User: The target is a bacterial ribosome hibernation promoting factor, possibly just one domain: MRVTFTARHFKASEQLRQYAENEVKKLKKFFDGIVDCDVILTKQRANCTVEITINVHNSVLPVKETSDDFFKSIDLAVEKMERQLKKYKEKLRGHPRKKLSESIPIVKEEKEKIEQI

The starting antibody Fv is: VH: EVQLVESGAEVVKPGASVKMSCKASGYDFTDFFMHWIKQTPGQGLEWIGAIYPDNDDTSYTQKFKVKATLTSDKSSSTAYMQLSSLTSEDSAVYFCARTHEESDYIIQYWGQGTSVTVSS VL: DIVMTQSPASLTVSLGQRATISCRASKSVRGLRTNYLHWYQQRPGQPPKLLIYLAKFLNSGVPARFNGSGSGTDFTLNIHPVEEEDAATYYCQHSISSPFTFGSGTKLEIK

Predicted starting complex, target first:
């Protein structure tokens, strides 16, 4: 799996880059058909935005998360992408759409902890 | 090249107020929280609170909500902390500190500290 | 408030050996996938200096002989090999929620 990392409007540390790459590489355990993964980090004042785009067999799966912490934004984006890969895998198996999802993990936002600053 | 230069040592009487400064340089002052931390030999390091200079939003430890007031001046890139109704327990070194560029939850750059001595 | 308990309060380590410092939080300091636990070094007469952030990442310019580990409530700072310049007080600190409390500190002496 090829991972492309781009930082916009700031100079990313080696630690942040490695964290992003390592976390997105874990997505292969949810779907081994991942070809490319593009990670774009954008800083706008206090906003730390992470965009992850995954190329799978003729499909593109995007996610975007924003917070006041790039590590938190990566965590949220990766969690959201895990859910999208699970749904994509279900489509490939021809699964009927009427089956109720029993549990898609609800990503718990850390905003309540952040606002205490 | 980030620098935080704090105001000089203060010797003050009980019941008075003191206002110390933290002048920032080498970055855009309004883009980062400024934190304040108290250090005493017996209690170590205590987080007082933080201010976001862009909008002057503040957060305090409950213990310091009445004791400390955080303000900032965008035009001079200077953060301030005022301590009121001073007692001997306020004698400490007070640090200003700025967050890491990648997270508001990581304190990275520290001033040299302002020593406050409350004596009768 | 989350109480940060460090142990030991002080230790003396021979030059070149390993120093191990523990930090325990009264509540988990783990977010979704990342631990909001940081380590600071303070030499006498100086401000604290960030060593390790998010439990395990070395801050810029920090030597690789410093290593952080742990998750949830239990964290460890290891220094190996210990050098003369490592004589200092070490503090852990969490930032999962306000207030961002510090541990009581561990004084490291080199013999």
């Amino acid at each position: 799996m090829r991972v492309t990392f781009t930082a916009r409007h700031f100079k990313a540390s080696e630690q942040l880059r490695q964290y992003a790459e390592n976390e997105v590489k874990k997505l292969k355990k949810f779907f081994d058909g991942i070809v490319d993964c593009d990670v774009i980090l954008t800083k706008q004042r206090a906003n730390c935005t992470v965009e992850i785009t995954i190329n799978v067999h003729n499909s593109v799966l995007p996610v975007k998360e924003t917070s006041d912490d790039f590590f938190k934004s990566i965590d949220l984006a990766v969690e959201k992408m895990e859910r999208q890969l699970k749904k994509y895998k279900e489509k490939l198996r021809g699964h009927p759409r009427k089956k109720l999802s029993e549990s898609i993990p609800i990503v718990k936002e850390e905003k309540e902890k952040i606002e205490q600053i | 090249e980030v620098q935080l230069v704090e105001s000089g040592a203060e010797v003050v009487k009980p019941g008075a107020s003191v206002k110390m400064s933290c002048k920032a340089s080498g970055y855009d002052f309004t883009d980062f929280f400024m934190h304040w931390i108290k250090q005493t030999p017996g209690q170590g390091l205590e987080w007082i609170g933080a201010i976001y200079p862009d909008n002057d939003d503040t957060s305090y430890t409950q213990k310091f909500k009445v004791k400390a007031t955080l303000t900032s001046d965008k035009s001079s890139s200077t953060a301030y902390m005022q301590l009121s109704s001073l007692t001997s327990e306020d004698s400490a070194v007070y640090f200003c500190a700025r967050t890491h560029e990648e997270s508001d939850y990581i304190i990275q750059y520290w001033g040299q500290g302002t020593s406050v001595t409350v004596s009768s | 408030d989350i109480v940060m308990t460090q142990s030991p309060a002080s230790l003396t380590v021979s030059l070149g050996q390993r120093a191990t410092i523990s930090c325990r939080a009264s509540k988990s300091v783990r977010g979704l996938r990342t631990n909001y636990l940081h380590w600071y070094q303070q030499r006498p007469g100086q401000p604290p200096k960030l060593l390790i952030y998010l439990a395990k990442f070395l801050n810029s310019g920090v030597p690789a002989r410093f290593n952080g580990s742990g998750s949830g409530t239990d964290f460890t700072l290891n220094i190996h090999p210990v050098e003369e310049e490592d004589a200092a007080t070490y503090y852990c600190q969490h930032s999962i929620s306000s207030p961002f409390t510090f541990g009581s500190g561990t004084k490291l002496e080199i013999k």

Where is the site?

Expert: It spans helical residues including Gln15, Tyr19, Glu23, Phe71 and Asp75, the strand residue Lys43, and loop residues such as Ser13, Arg45, Asp68 and Asp69. All structures and binding effects here are computed predictions, not measurements. Numbering is sequential along each chain. Antibody residues and mutations carry VH or VL, and unlabelled residues are the target's.

User: What does trial 1, VH E101K with VL F57K, do?

Expert: VH Glu101 hydrogen-bonds through its backbone to Lys43, and VL Phe57 packs against Gln15, Tyr19 and Phe71. The pair is predicted to be severely damaging, with no reliable binding pose. One lysine may be repelled by Lys43 and the other may suit the aromatic patch poorly, but their effects cannot be separated.

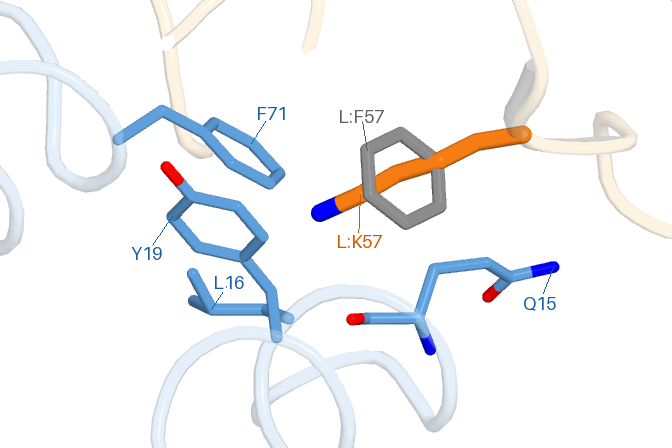
VL F57K overlaid on the earlier pose near Gln15, Tyr19 and Phe71, with old side chains gray, new ones orange and target residues blue. Dashes in these pictures mark polar contacts in a single prediction; some don't hold up in repeat predictions, and the text doesn't count them.

User: Trial 2 combines VH Y105K with VL L32D/R33Y. What happens?

Expert: VH Tyr105 hydrogen-bonds to Asp68 and rests on it and Asp69. VL Leu32 lies against Asp75 and Leu76, while VL Arg33 forms salt bridges with Glu23, Glu79 and Glu82. Computed binding goes down. The lysine only grazes the aspartates, VL Tyr33 just packs on Asp75, and VL Asp32 sits near Glu79. Lost contacts and repulsion between acids probably contribute.

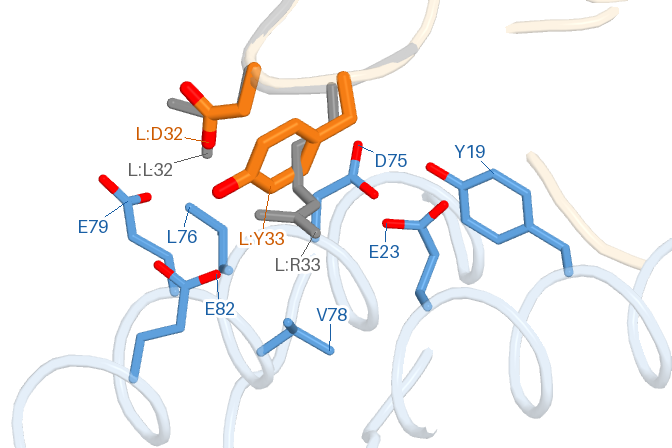
VL L32D/R33Y with Glu23, Asp75, Leu76, Glu79 and Glu82.

User: And trial 3, VH T30Y/E102R/S103R?

Expert: VH Thr30 hydrogen-bonds to Arg45, and VH Ser103 to Asp69. In CDR-H3, VH Glu102 nestles against Phe10, Leu16 and Phe70, bonding to Ser13 and the Phe70 backbone. The modelled interface deteriorates sharply, and no credible pose emerges. Two long arginines likely cannot reproduce this close fit.

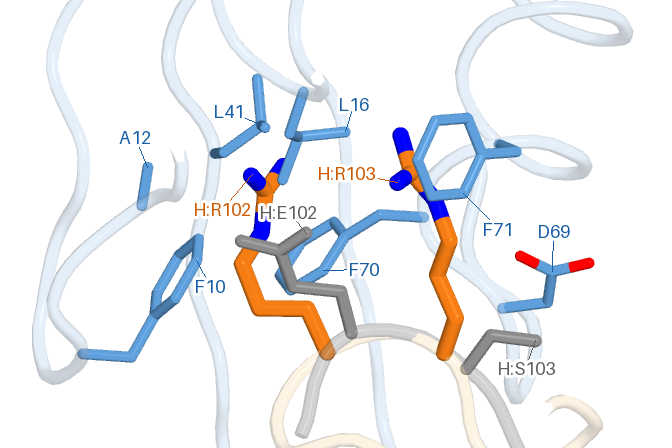
VH E102R/S103R overlaid on the earlier pose near Phe10, Leu16, Asp69 and Phe70.

User: What about trial 4, VH D54W with VL R33K/F57S?

Expert: VH Asp54 forms a salt bridge with Arg45, VL Arg33 pairs with the glutamates, and VL Phe57 covers the aromatic patch. This set is expected to reduce affinity greatly, and the complex cannot be placed with confidence. Lysine preserves the charge, so losing the phenylalanine ring is one plausible cause among several.

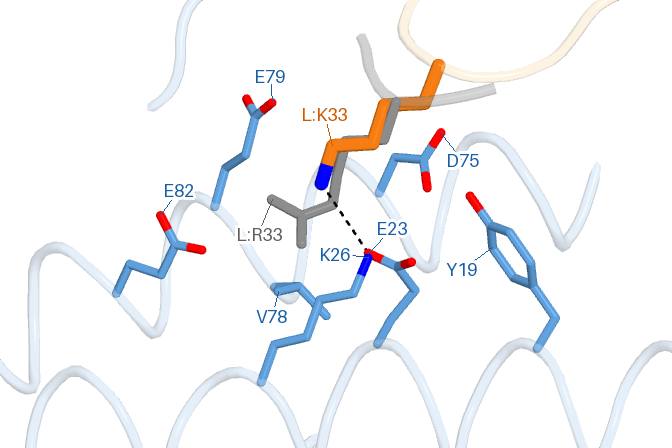
VL R33K with Glu23, Asp75, Glu79 and Glu82.

User: How does trial 5, VH F33Y/D54G, fare?

Expert: VH Phe33 has no consistent target contact, and VH Asp54 pairs with Arg45. The modelled interface improves, and this variant replaces the starting design as the current lead. VH Tyr33 also lacks a consistent contact, and VH Gly54 merely brushes Arg45. The salt bridge seems dispensable, but the contacts do not explain the gain.

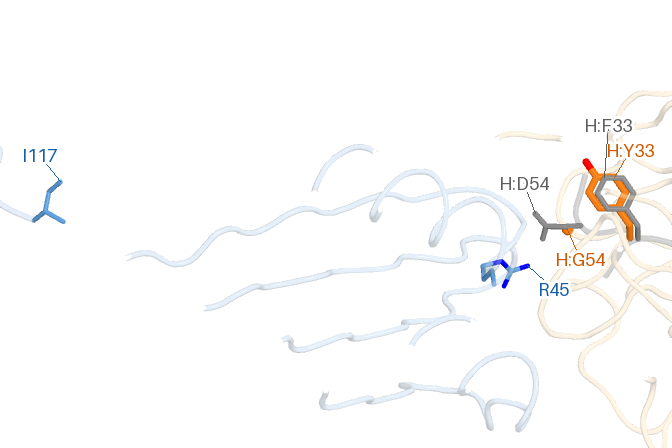
VH F33Y/D54G with Arg45 and Ile117.

User: Trial 6 adds VH D31I/S103Y. What is the effect?

Expert: VH Asp31 packs and forms a salt bridge with Arg45, while VH Ser103 bonds to Asp69. Computed binding goes down steeply, leaving no trustworthy pose. As in trial 3, a large residue replaces that serine, which suggests limited room, although the lost salt bridge may also matter.

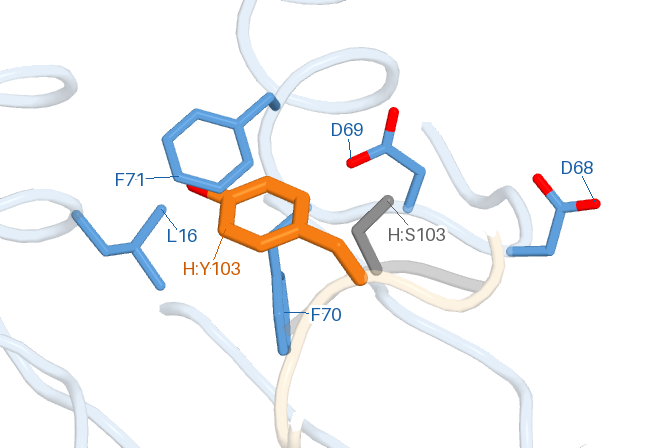
VH S103Y overlaid on the earlier pose near Asp68, Asp69, Phe70 and Phe71.

User: What comes of trial 7, VH Y52M/G54L with VL R33Y?

Expert: VH Tyr52 rests on Ala46, VH Gly54 brushes Arg45, and VL Arg33 now pairs with Glu23 and Glu82. The combination is computed to be highly unfavorable, with no dependable pose. Losing both the ring on Ala46 and the salt bridges may be too much. VL R33Y also appears in trial 2, though never alone.

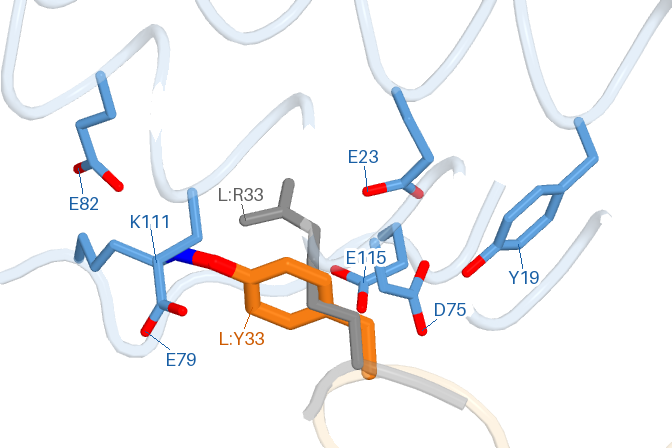
VL R33Y with Tyr19, Glu23, Asp75 and Glu82.

User: And trial 8, VH Y105W with VL L58Q?

Expert: VH Tyr105 bonds to Asp68 and packs on it and Asp69, while the VL Leu58 backbone bonds to Gln15. The pair is expected to reduce affinity. Both replacements keep those contacts, though VL Thr34 trades its hydrogen bond to Tyr19 for packing. So small a shift leaves the cause unclear.

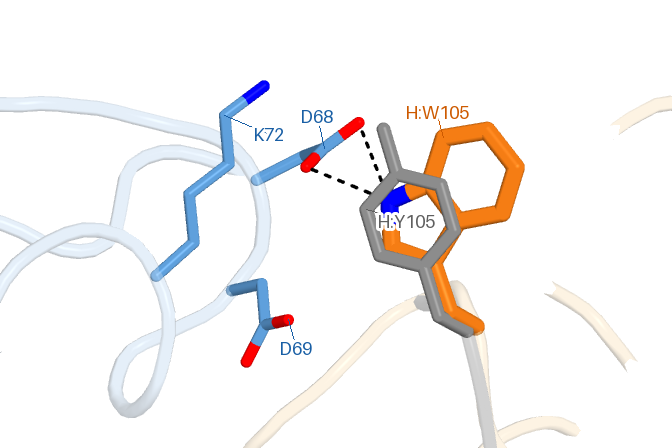
VH Y105W with Asp68, Asp69 and Lys72.

User: Trial 9 brings VH G54Y/H100S and VL T34L. What follows?

Expert: VH Gly54 hardly reaches Arg45, VH His100 has no stable contact, and VL Thr34 hydrogen-bonds to Tyr19 and Asp75. These mutations are predicted to be advantageous, and all three enter the current lead. VH Tyr54 packs on Arg45, VL Leu34 packs on Tyr19 and Phe71, and VH Ser100 still makes no stable contact. Leucine plausibly suits the aromatic rings better than threonine, and tyrosine offers arginine a flat face, but neither is tested alone.

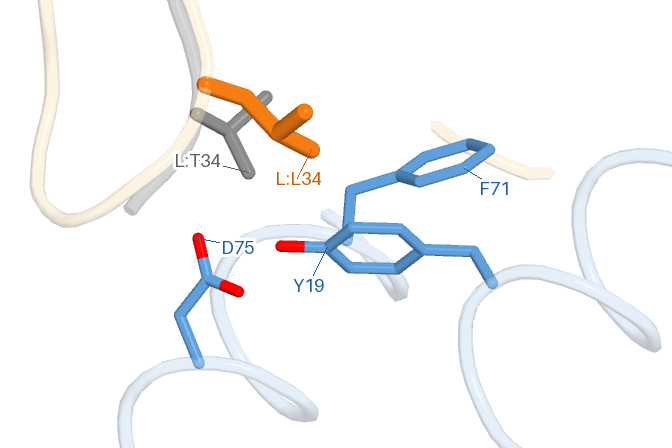
VL T34L with Tyr19, Phe71 and Asp75.

User: What does trial 10, VH T30S with VL L34R, do?

Expert: VH Thr30 bonds to Arg45, and VL Leu34 sits on Tyr19 and Phe71. The modelled interface deteriorates badly. VH Ser30 loses the bond, and VL Arg34 packs and hydrogen-bonds with Tyr19 but leaves Phe71. VL Phe57 also loses Tyr19, and VL Tyr53 loses Gln15, so a long, charged side chain may unsettle this patch.

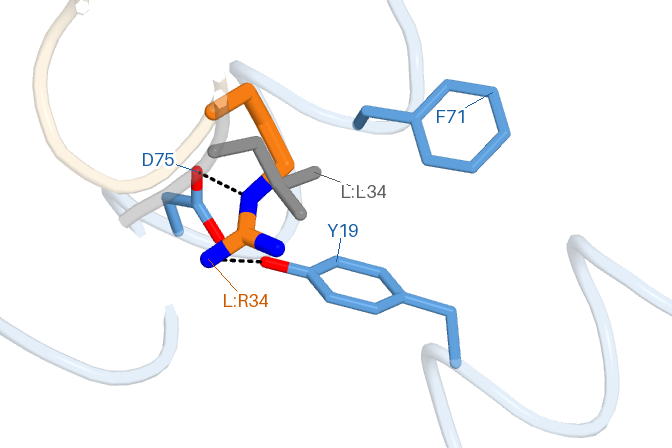
VL L34R with Tyr19, Phe71 and Asp75.

User: How about trial 11, VH D104S with VL R33N?

Expert: VH Asp104 shares a backbone hydrogen bond with Asp68, with their negative charges close together. VL Arg33 pairs with Glu23 and Glu82 and packs on Asp75. Computed binding goes up, and both mutations join the current lead. VH Ser104 keeps the backbone bond and adds another to the Asp68 backbone, VL Asn33 bonds to Tyr19 and Glu23, and VH Glu101 gains a salt bridge with Lys43. Relieved repulsion probably helps, and the arginine's salt bridges appear replaceable.

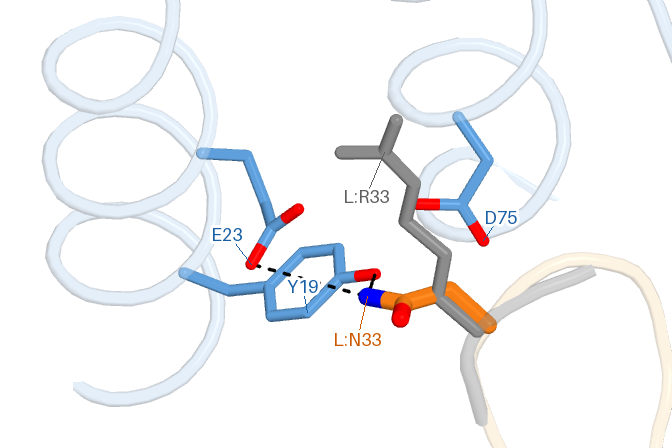
VL R33N with Tyr19, Glu23 and Asp75, the old binder overlaid on the new pose.

User: Trial 12 is VH S103R with VL F57R. What happens?

Expert: VH Ser103 bonds to Asp69, and VL Phe57 lies against Gln15 and Phe71. The pair is predicted to be very damaging, and no convincing pose is found. Arginine might seem a natural partner for Asp69, but crowding may outweigh charge. Losing the phenylalanine ring could equally be responsible.

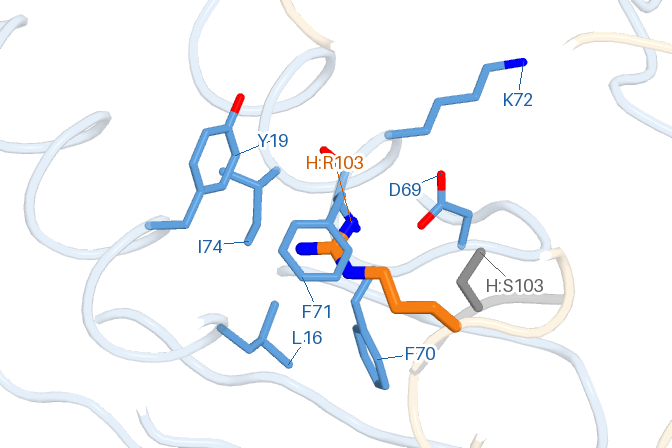
VH S103R overlaid on the earlier pose near Asp69, Phe70 and Phe71.

User: And trial 13, VH Y105R with VL S98T?

Expert: VH Tyr105 rests on Asp68 and Asp69, and VL Ser98 on Glu115 and Gln116 in the target's tail. Computed binding is essentially unchanged, so the current lead stays. VH Arg105 forms a salt bridge with Asp68 and packs on Ile114, while VL Thr98 only skims the tail. VH Glu101 loses its Lys43 salt bridge and Phe10 packing, perhaps cancelling any gain.

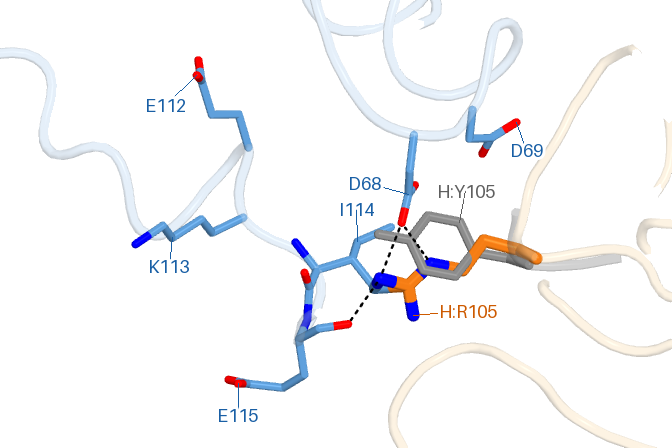
VH Y105R with Asp68, Asp69 and Ile114.

User: What about trial 14, VH Y105W with VL S97G/S98Y?

Expert: VH Tyr105 covers the two aspartates, VL Ser97 touches Gln116, and VL Ser98 touches Glu115 and Gln116. The set is predicted to be tolerated, without displacing the current lead. VH Trp105 keeps the packing, bonds to Asp68 and reaches Gln116, while both VL positions largely let go of the tail. Those contacts may be worth little, or the tryptophan may compensate.

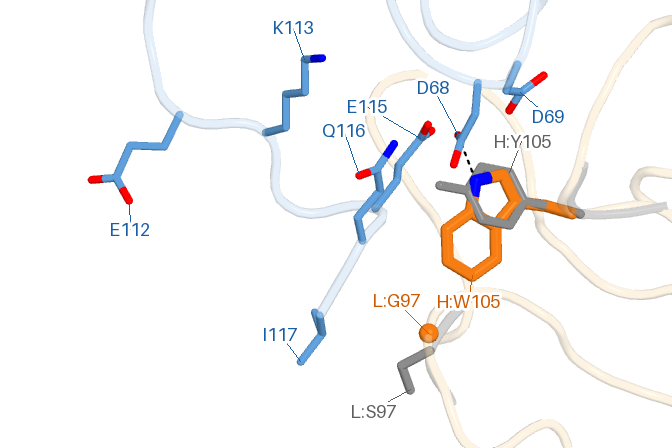
VH Y105W and VL S97G with Asp68, Asp69, Gln116 and Ile117.

User: How does trial 15, VH F32M with VL S97Y, turn out?

Expert: VH Phe32 only grazes Lys43, and VL Ser97 packs on Gln116. The modelled interface is about as good as before, and neither mutation is kept. The methionine also grazes Lys43, the tyrosine finds no lasting partner, and VH Glu101 again loses its salt bridge and Phe10 packing. Both mutated positions seem peripheral.

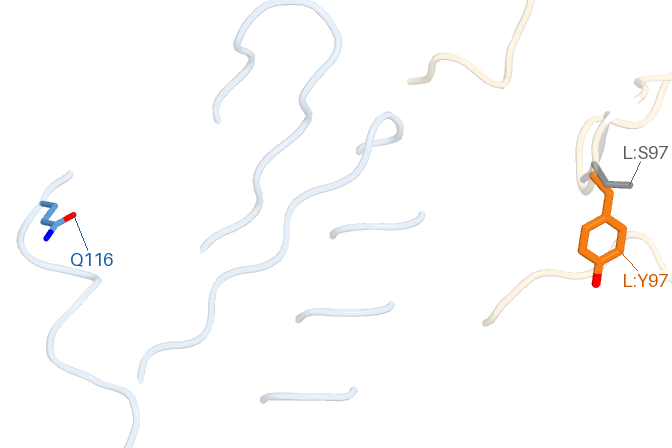
VL S97Y with Gln116.

User: Trial 16 makes VL L34F/F100L. What is the result?

Expert: VL Leu34 packs on Tyr19 and Phe71, while VL Phe100 has no regular target contact. The pair is computed to be unfavorable. VL Phe34 touches the same rings, but neighboring VL Asn33 switches from Glu23 to Asp75, and the Lys43 salt bridge disappears. The bulkier ring may nudge the loop, or VL Leu100, which also lacks a regular contact, may support the antibody's structure less well.

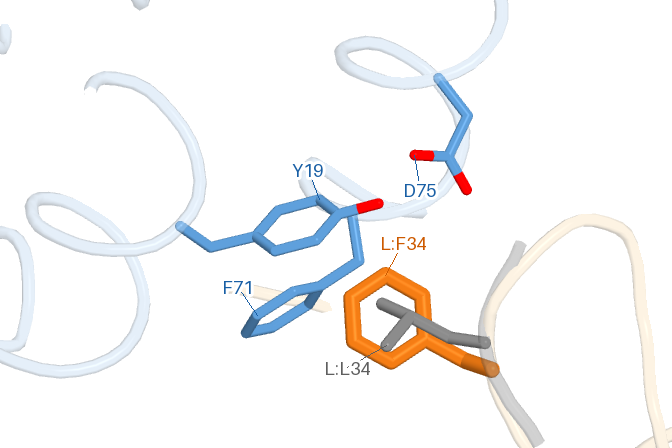
VL L34F with Tyr19, Phe71 and Asp75.

User: And trial 17, VH D31Y/Y105N?

Expert: VH Asp31 now simply packs on Arg45, and VH Tyr105 on Asp68 and Asp69. Affinity is expected to stay about level, so the current lead stands. VH Tyr31 keeps its packing and adds a backbone bond with Ala46, while VH Asn105 trades packing for a hydrogen bond to Asp68. The Lys43 salt bridge is lost, and these changes may balance out.

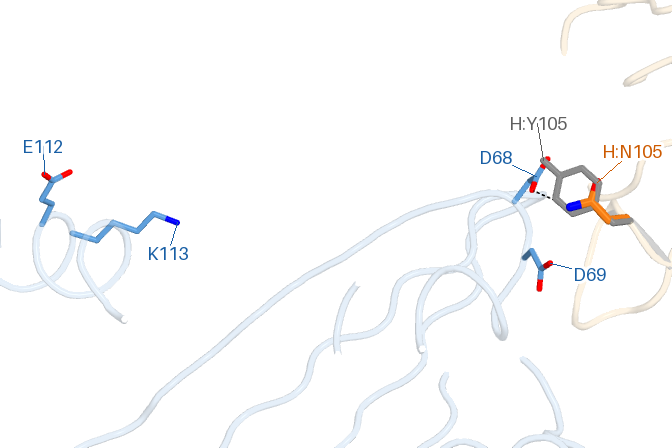
VH Y105N with Asp68 and Asp69.

User: Which design is best overall?

Expert: The trial 11 design, with VH F33Y/D54Y/H100S/D104S and VL R33N/T34L, has a confidently modelled interface and is predicted to bind far better than the start: VH: EVQLVESGAEVVKPGASVKMSCKASGYDFTDFYMHWIKQTPGQGLEWIGAIYPYNDDTSYTQKFKVKATLTSDKSSSTAYMQLSSLTSEDSAVYFCARTSEESSYIIQYWGQGTSVTVSS VL: DIVMTQSPASLTVSLGQRATISCRASKSVRGLNLNYLHWYQQRPGQPPKLLIYLAKFLNSGVPARFNGSGSGTDFTLNIHPVEEEDAATYYCQHSISSPFTFGSGTKLEIK

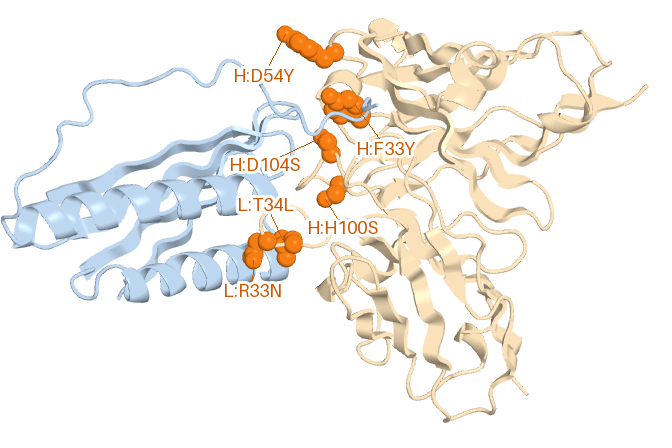
The final complex, with the target pale blue, the binder pale orange and side chains that differ from the start as orange spheres.

User: What does this target want from a binder?

Expert: Every trial combines mutations, so individual preferences are inferences. The predictions favor a close-fitting CDR-H3, with VH Glu101 by Lys43, VH Glu102 bonded to Ser13 and Phe70, and small, neutral serines at VH 103 and 104 against Asp69 and Asp68.

On the helices, they favor nonpolar cover for Tyr19 and Phe71, chiefly from VL Leu34 and VL Phe57, supported by VL Tyr53 and VL Leu54. Beside these, VL Leu32 packs on Leu76, and a short, polar VL Asn33 bonds to Tyr19 and Glu23. Near Arg45 and Ala46, tyrosines at VH 33, 52 and 54 supply packing. VH 105 and VL 97 and 98 look more permissive.

The predictions argue against bulk at VH 103, polar or charged replacements for VL Phe57, arginine at VL 34, and positive charge at VH 101 or 102. Acids at VH 104 or VL 32, which face the target's own acids, also look best avoided.